Biochemist: The site we want to cover on the DUF2507 domain-containing protein from Marinilactibacillus is awkward. It is a mostly helical surface with a greasy stripe of leucine, isoleucine and a tryptophan, but acidic side chains sit along its edge. A binder has to bury the grease without leaving those charges poorly served.

The target's sequence is: MHTRLNHEVKSLSEQKMEIQQFESLILLRDRLISNLLGEDIDAILYWAGKDLARNQPVETEIDIVKLFGHYSFGSLSLIEDKKNRKVYKLTGEIVEQRLENSQNPSFSLETGYLSQQLQKLYNIYSEGIYEIKRKKKEVLLTIQMDPKEPVPSV

The starting binder, an 89-residue minibinder, is: SELVRLAREIRRLGESDDESITPADLRELVDRLLAAEPEISPTTRFGFALVRGFLKAAERYPPEEVSEVFRALKSALARLAQRAIDEAQ

The predicted pose of the binder on its target:
Amino acid sequence: MHTRLNHEVKSLSEQKMEIQQFESLILLRDRLISNLLGEDIDAILYWAGKDLARNQPVETEIDIVKLFGHYSFGSLSLIEDKKNRKVYKLTGEIVEQRLENSQNPSFSLETGYLSQQLQKLYNIYSEGIYEIKRKKKEVLLTIQMDPKEPVPSV
Amino acid sequence: SELVRLAREIRRLGESDDESITPADLRELVDRLLAAEPEISPTTRFGFALVRGFLKAAERYPPEEVSEVFRALKSALARLAQRAIDEAQ
């Protein structure tokens, strides 16, 4: 009786905590850091995401999805899985709030993190790009995987 | 004007194409600037600390693996150095 409603409905205290966390994240990521890094934000944060992933062991793609939720990057789901390419959809309330409250939020940190985790997991050279889909309130993360390129040792 | 002198050196190196310049070289200059407790805005001070952190992380990697991010860090650092110079005047 109460289980389905409670599962989908957060308490008022939990909602207030999430709103404050999202506002703090947006202020930091999409305003302060964005202003300080300027035009260099995508290159710097992409590399930073890769560096963070190097220090976070994972054993499966499911672990990566859980870490995306844990870090409030968003809800990550695989929508295309080809030999040389994987495409993920990034969604969730934090993604929608960032898109709504910033003109050009960077998702380069998330992209670099994902590309590095996949490279580690499969030992295949991986690089990523992102594309904002404002009408759908989502971000596509496209990871190109090239088994012919050497994988950096570090 | 030690702040301005250090900031001008940081800006010069950040704009330079000299490939002998390393992340550690720039991080050490930023360390000296921050240690001097400069009279710059908290926002600009945070910017130097942020880029300093990325430079320190990049020191752990072979130069060929960080060349692109290092170029971006140099560019960001040159802009921060200019902010510091403007604030001191």

Structural biologist: One caution first: everything here, structures and outcomes alike, rests on computed interface predictions, not measured affinities. In the starting model, the binder's third and fourth helices do most of the work. Binder F46, L50 and F54 cover target L32, I33, L36, L37 and I44, while several smaller binder residues surround target W47. Binder R60 and R79 pair with the acids, target D51 and D40.

Biochemist: Step one is Y61F+E65D+V69T. Y61 is in the loop after helix 3, and the other two are on helix 4, all in the binder. Is this variant likely to gain or lose affinity for the target?

Structural biologist: It is predicted to lose affinity, and by a wide margin, so the template stays. Y61 packs on target W47, R54 and V154 and hydrogen-bonds to D51 and R54. F61 keeps the packing but loses both hydrogen bonds, probably because it has no hydroxyl. The shorter D65 hardly reaches target V154, which E65 packed against, while T69 still touches W47. With three changes at once, the blame can't be divided.

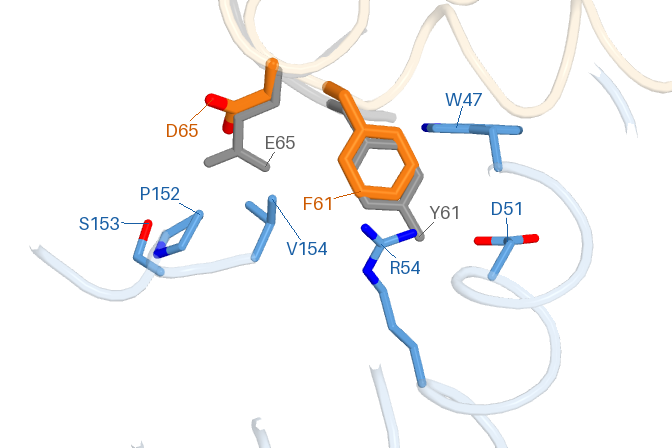
Close-up of Y61F and E65D, with the old side chains in gray, the new ones in orange and target residues including W47, D51, R54 and V154 in blue. Each close-up shows one of several predicted models, with close polar atoms joined by dashes; the discussion ignores those that don't recur across predictions.

Biochemist: Step two is F46H+Y61L. F46 sits on helix 3 against target L32 and L36. How would the pair change the binder's engagement with the target?

Structural biologist: It is expected to weaken engagement badly, and the template is unchanged. The model doesn't settle on a dependable pose, so the new contacts can't be read. A plausible reason is polarity: histidine is a poor match for the two leucines that F46 covers. Y61L also gives up the tyrosine hydroxyl, and the two effects can't be separated.

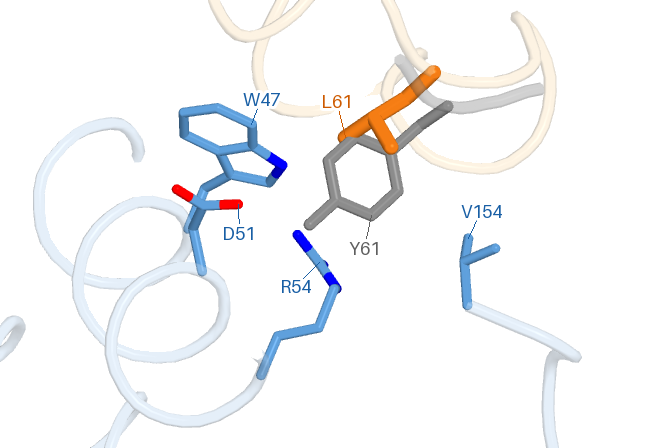
Close-up of Y61L near target W47, D51, R54 and V154.

Biochemist: Step three is E65Q+R79Q, both on helix 4. R79 forms a salt bridge with target D40 and hydrogen-bonds to the backbone of L37. Does this variant retain less affinity than the template?

Structural biologist: Yes, it is predicted to retain less, a plain loss though not a collapse. The template carries on unaltered. Q65 still packs on target V154, as E65 did. Q79 has only a marginal contact with D40, and both of R79's interactions are gone. Neutral glutamine can't replace a charge pair, which may be the reason, though E65Q changed too.

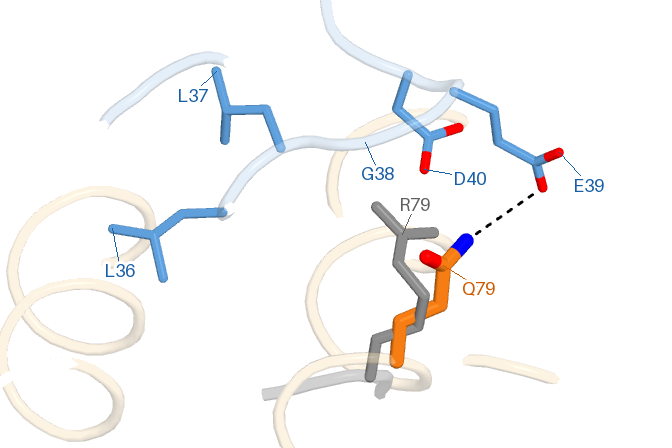
Close-up of R79Q near target L36, L37 and D40.

Biochemist: Step four is A57H+A72I+R83L. A57 touches target W47 from helix 3. On helix 4, A72 packs on target D40 and I44, and R83 lies at the fringe near N35 and L36. How would you describe the impact on binding?

Structural biologist: Negative, most likely, and strongly so; the template holds its place. No trustworthy arrangement emerges, so there are no new contacts to interpret. Two alanines that sit directly against the target become much larger, and crowding is a reasonable suspicion. R83L is a third change, so even that remains open.

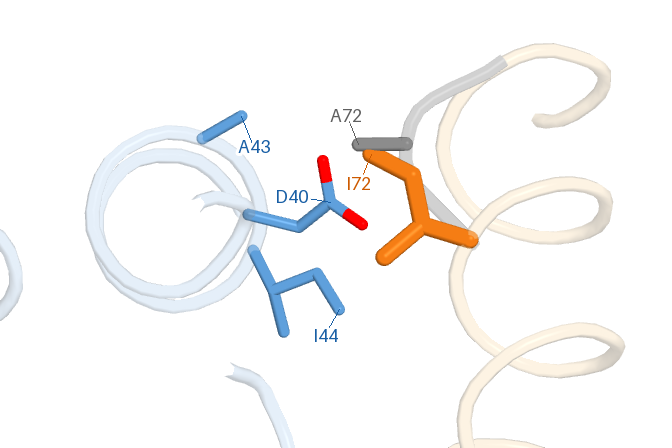
Close-up of A72I near target D40, A43 and I44.

Biochemist: Step five is a single substitution, R60A, near the end of helix 3. R60 has a salt bridge with target D51. Say we engineered it into the binder: gain, loss, or no real change?

Structural biologist: A gain, according to the prediction, and a plain one. R60A becomes part of the template. The salt bridge disappears and A60 makes no steady contact with the target, so the contact list doesn't explain the improvement. One possibility is that the charge pair repaid too little of the cost of stripping water from both partners.

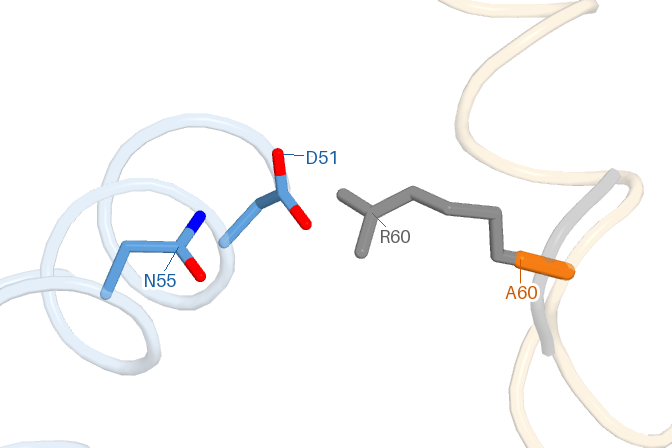
Close-up of R60A near target D51 and N55.

Biochemist: Step six, on that new template, is L73A. L73 is on helix 4 and packs on target I44. Would you expect it to destabilise the binder–target complex?

Structural biologist: Yes, the complex is likely destabilised, and heavily, so L73 stays in the template. A73 only grazes target I44, and binder A58 also loses its packing on W47. Because this is a lone substitution, the predicted loss belongs to it. The likely reason is size: alanine buries much less greasy surface than leucine.

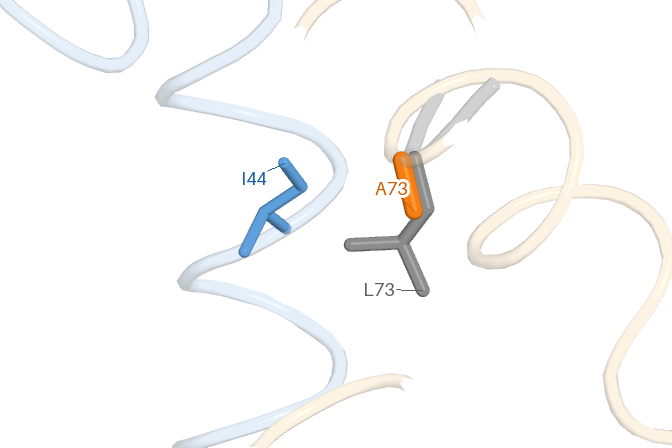
Close-up of L73A near target I44.

Biochemist: Step seven is P42A+T43L+K56R, all on helix 3. T43 lightly touches target L32 and L36, while P42 and K56 have no steady contact. Is the variant likely to gain or lose affinity?

Structural biologist: Likely to lose affinity, by a large predicted margin. None of the three enters the template. That looks odd from the contacts, because L43 now packs on target L36, while A42 and R56 touch nothing steadily, like the residues they replace. The interface doesn't explain the loss. Proline near the start of a helix can stiffen it, so losing P42 is one suspect.

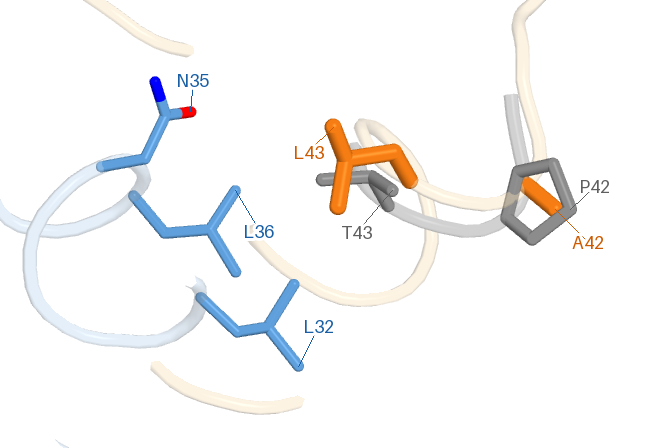
Close-up of T43L and P42A near target L32, N35 and L36.

Biochemist: Step eight is L73Y+A76V+R79Y on helix 4. A76 packs on target D40 and hydrogen-bonds to it through its own backbone. R79 pairs with target E39 and D40. How would this triple change engagement?

Structural biologist: It is predicted to weaken engagement severely, leaving the template as it was. Y73 still packs on target I44, and V76 packs on L37 and D40 but without the backbone hydrogen bond. Y79 loses the salt bridges and has only slight contact with N35 and L36. Binder A57 and A58 also come away from W47. Loss of positive charge beside two acids probably contributes, but the triple doesn't isolate it.

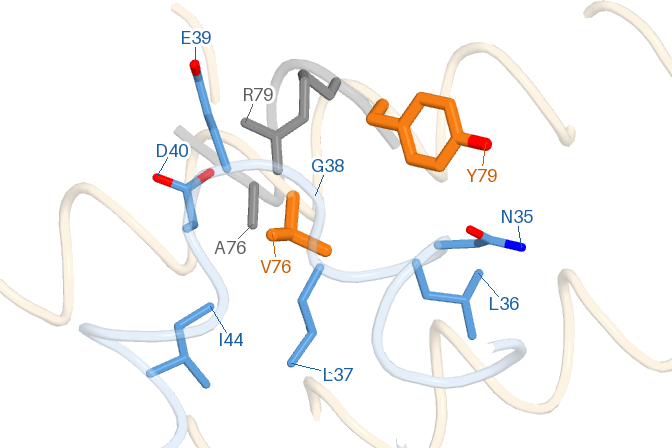
Close-up of R79Y and A76V near target L36, L37, E39 and D40.

Biochemist: Step nine is V66M+R83V, again on helix 4. V66 packs on target W47, and R83 hydrogen-bonds to N35. Does this variant retain less affinity than the template?

Structural biologist: Yes, much less, by prediction; V66 and R83 remain. M66 still packs on target W47, so that contact survives. V83 makes no steady contact, and the hydrogen bond to N35 is lost, as expected for a side chain with no polar group. Whether that or the bulkier methionine matters more is unresolved.

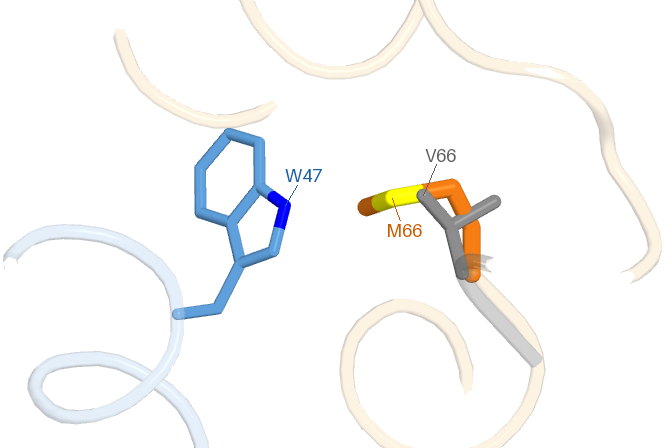
Close-up of V66M near target W47.

Biochemist: Step ten is G47P+A72S+R83M. G47 is on helix 3, just brushing target L36. What is the likely impact on binding?

Structural biologist: Strongly negative, most likely, so the template is kept. The predicted pose is too uncertain to read contacts from. Proline within a helix tends to disrupt it, which makes G47P a natural suspect. A72S and R83M came along, however, and neither can be cleared.

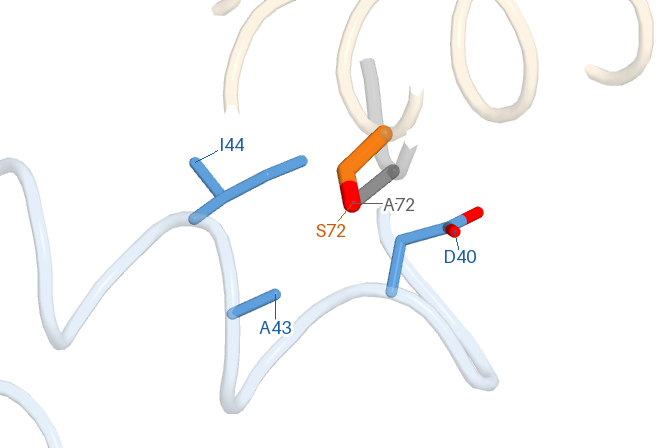
Close-up of A72S near target D40, A43 and I44.

Biochemist: Step eleven returns to G47 with G47M+R83K. This time position 83 keeps its positive charge. Say we engineered the pair in: gain, loss, or no real change?

Structural biologist: A loss, and a large one in the predictions. The template doesn't move. Again the model gives no reliable placement. Glycine only skims target L36, so a long methionine there may push the surfaces apart. Keeping the charge at 83 doesn't rescue the pair, though K83's own effect is unknown.

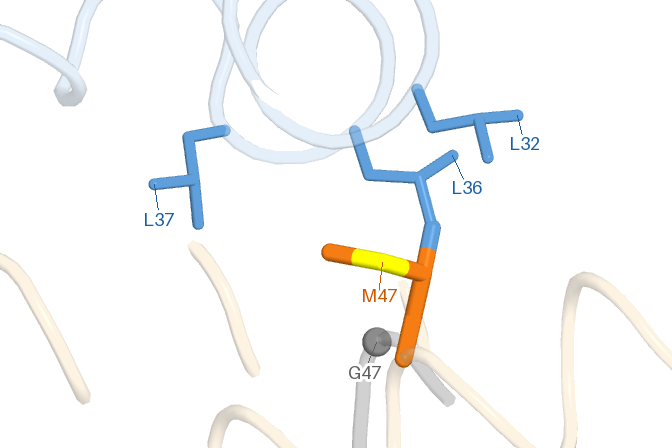
Close-up of G47M near target L32, L36 and L37.

Biochemist: Step twelve is L50I+F54Y+Y61M. On helix 3, L50 packs on target I33 and L37, and F54 on I44 and A48. Would you expect the triple to destabilise the complex?

Structural biologist: Yes, the modelled complex is likely much less stable, and the template is retained. I50 keeps target I33 but loses L37. Y54 holds I44 and A48 and adds W47. M61 still packs on W47 and V154, but the hydrogen bonds to D51 and R54 vanish, along with the packing on R54. Methionine has no hydroxyl to keep those bonds, a likely but unisolated part of the loss.

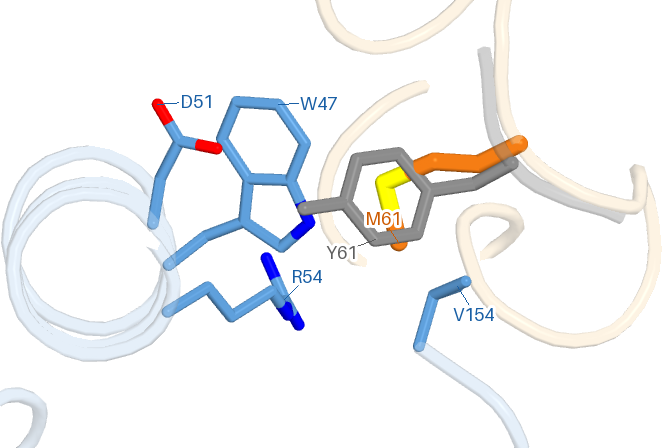
Close-up of Y61M near target W47, D51, R54 and V154.

Biochemist: Step thirteen is A60R+V69Q. It restores the arginine at 60 and changes V69, which packs on target W47 from helix 4. Gain or loss of affinity?

Structural biologist: A loss of affinity is likely, and a big one, so A60 and V69 stay. No confident geometry comes out, so R60's old partner D51 can't be checked. Polar glutamine is a weaker partner than valine for the greasy face of W47, which may explain part of it. Undoing R60A probably doesn't help either, but the pair doesn't tell us how much each costs.

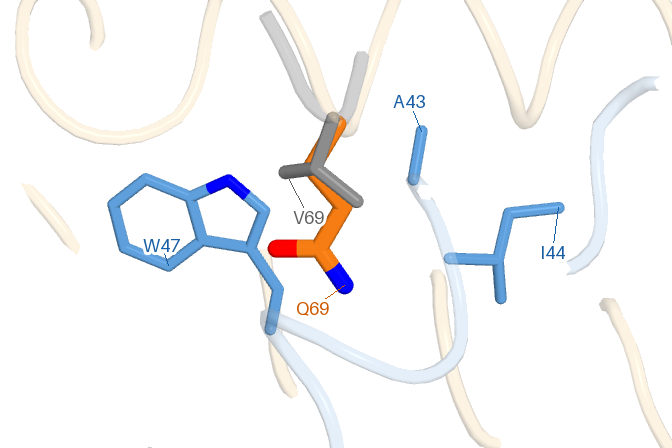
Close-up of V69Q near target A43, I44 and W47.

Biochemist: Step fourteen is E65T alone. In the current template, E65 only lightly touches target P152 and V154. How would it change engagement?

Structural biologist: It is predicted to weaken engagement, plainly rather than drastically. The template keeps E65. T65 has no steady contact with the target at all. Threonine is shorter and uncharged, so reduced reach is the simplest inference, and here no other substitution confuses the picture.

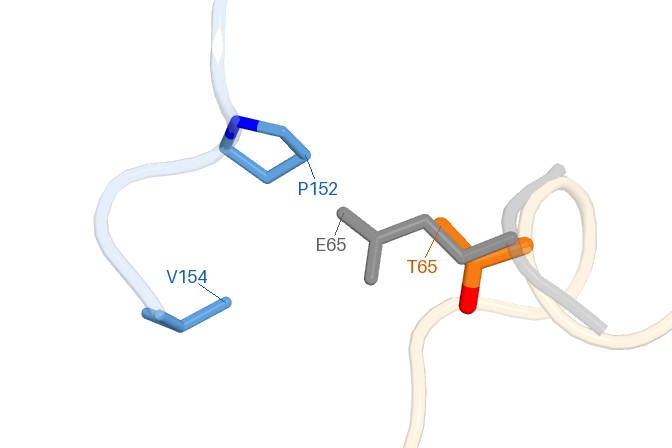
Close-up of E65T near target P152 and V154.

Biochemist: Step fifteen is L50V+A72Y, one on each main helix. Does it retain less affinity than the template?

Structural biologist: Yes, far less, if the prediction holds, and the template goes on unchanged. V50 loses steady contact with target I33 and L37. Y72 packs on D40, A43 and I44, one more residue than A72 reached. Yet binder A76 loses its backbone hydrogen bond to D40, and R79 loses its salt bridge with E39. A bulky ring at 72 may disturb its neighbours, but L50V could be just as costly.

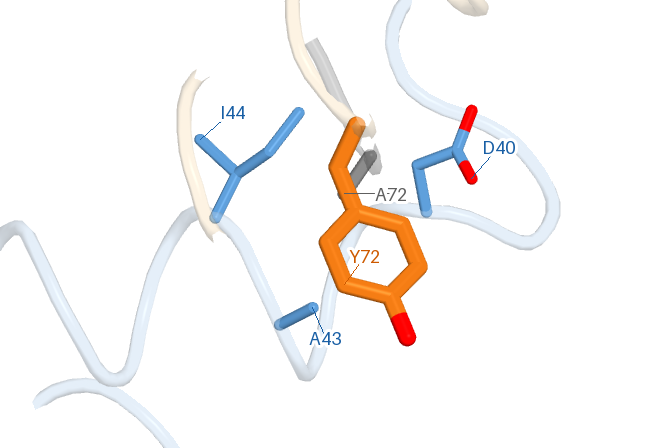
Close-up of A72Y near target D40, A43 and I44.

Biochemist: Step sixteen is F54V+A72K+R79H. It puts a positive charge at 72, near target D40, and alters the arginine already there. What impact would you predict?

Structural biologist: Negative, most likely, and large; the template stands. V54 packs on target I44 and W47, and K72 on D40 and A43. Binder F46 and L80 even gain packing, on L28 and L36. But H79 loses the salt bridges with E39 and D40 and the hydrogen bond to L37's backbone, and A76 loses its bond to D40. The lost charge pairing at 79 is the likeliest reason, though three changes are mixed.

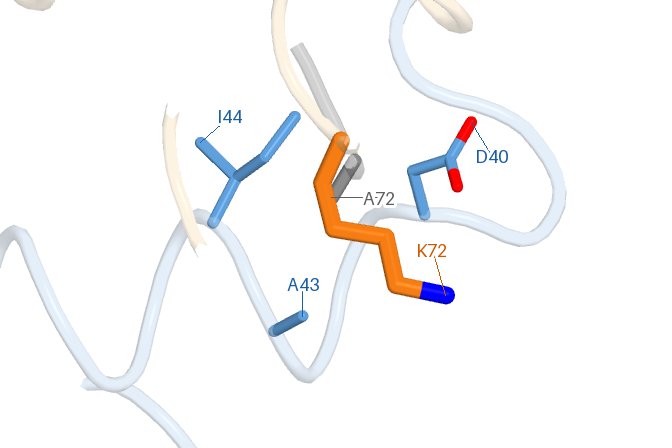
Close-up of A72K near target D40, A43 and I44.

Biochemist: Step seventeen is T43L+T44L+K56R on helix 3. Two of these appeared in step seven, but now P42 is kept and T44, which has no steady contact, changes. Gain, loss, or no real change?

Structural biologist: A gain, by prediction, and a plain one. All three join the template. L43 packs on target L36, a sensible match of grease with grease. L44 and R56 have no steady contact, while binder R83 now hydrogen-bonds to the backbone of N35. Compared with step seven, either keeping P42 or adding T44L makes the difference; the two steps can't say which.

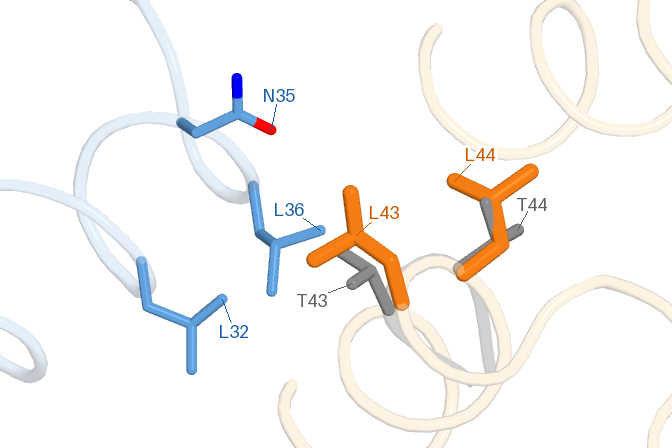
Close-up of T43L and T44L near target L32, N35 and L36.

Biochemist: Step eighteen is F54A+L73A. It trims two greasy side chains that both pack on target I44, and L73A has been seen alone. Would you expect this to destabilise the complex?

Structural biologist: No, the complex is likely stabilised, a plain predicted gain, and both substitutions enter the template. The binder shifts on the target. A54 packs on I44 and W47, and A73 barely meets I44. After the shift, binder F46 reaches I33, L50 reaches L45 and V51 reaches I44, while Y61 gives up its hydrogen bond to D51. Smaller side chains may let the helices settle differently. F54A was never tried alone, so the gain belongs to the pair.

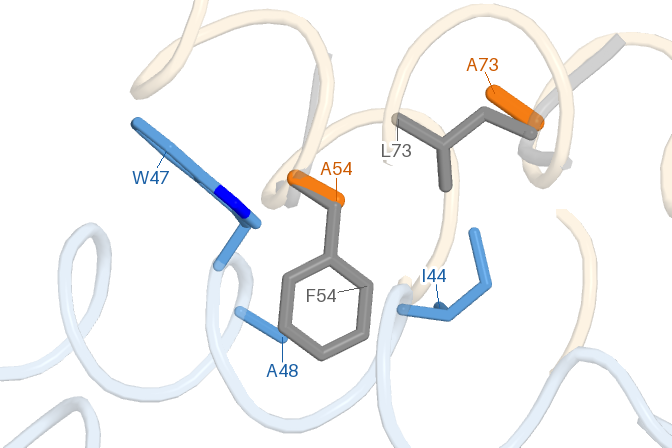
Close-up of F54A and L73A near target I44, W47 and A48, with the old binder laid onto the new pose.

Biochemist: So which design is best overall, and what does it carry?

Structural biologist: The template after step eighteen, with T43L, T44L, F54A, K56R, R60A and L73A. It is predicted to be far better than the start, with a confident modelled interface.

The best design's sequence is: SELVRLAREIRRLGESDDESITPADLRELVDRLLAAEPEISPLLRFGFALVRGALRAAEAYPPEEVSEVFRAAKSALARLAQRAIDEAQ

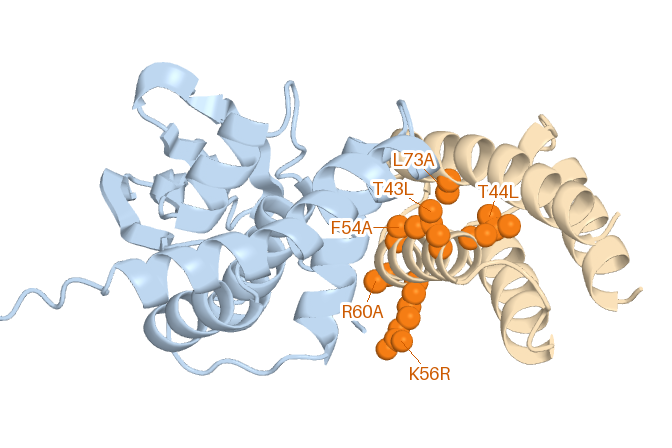
The whole final complex, with the target in pale blue, the binder in pale orange and the side chains that differ from the start as orange spheres.

Biochemist: What does this target want from a binder, then?

Structural biologist: The predictions favor greasy side chains at 43, 46 and 50 on the binder, facing target L32, I33, L36 and L45. Around target W47 they favor small or modest nonpolar residues: alanine at 54, 57 and 58, valine at 66 and 69. Y61 should stay a tyrosine. It now packs on W47 and hydrogen-bonds to Q119, and F, L and M each appeared only in losing combinations.

Biochemist: And the acids?

Structural biologist: Target D40 is best served by R79, with S75 and the backbone of A76 helping. Q, Y and H at 79 all came in losing sets. For target D51, the arginine at 60 is better removed, while R56 forms a salt bridge with D51 in the final pose. E65 is worth keeping: T lost on its own, and D and Q lost in company. In the final model it hydrogen-bonds to Y125.

Biochemist: What should a designer avoid?

Structural biologist: Avoid replacing A72, since I, S, K and Y all sat in losing variants, and leave G47 and R83 alone for the same reason, with the same doubt about shared blame. Treat P42A with suspicion. Above all, don't judge L73A by itself: it is predicted to be harmful alone, yet part of a gain beside F54A in a changed template. Where the binder can shift, a side chain's value depends on its neighbours.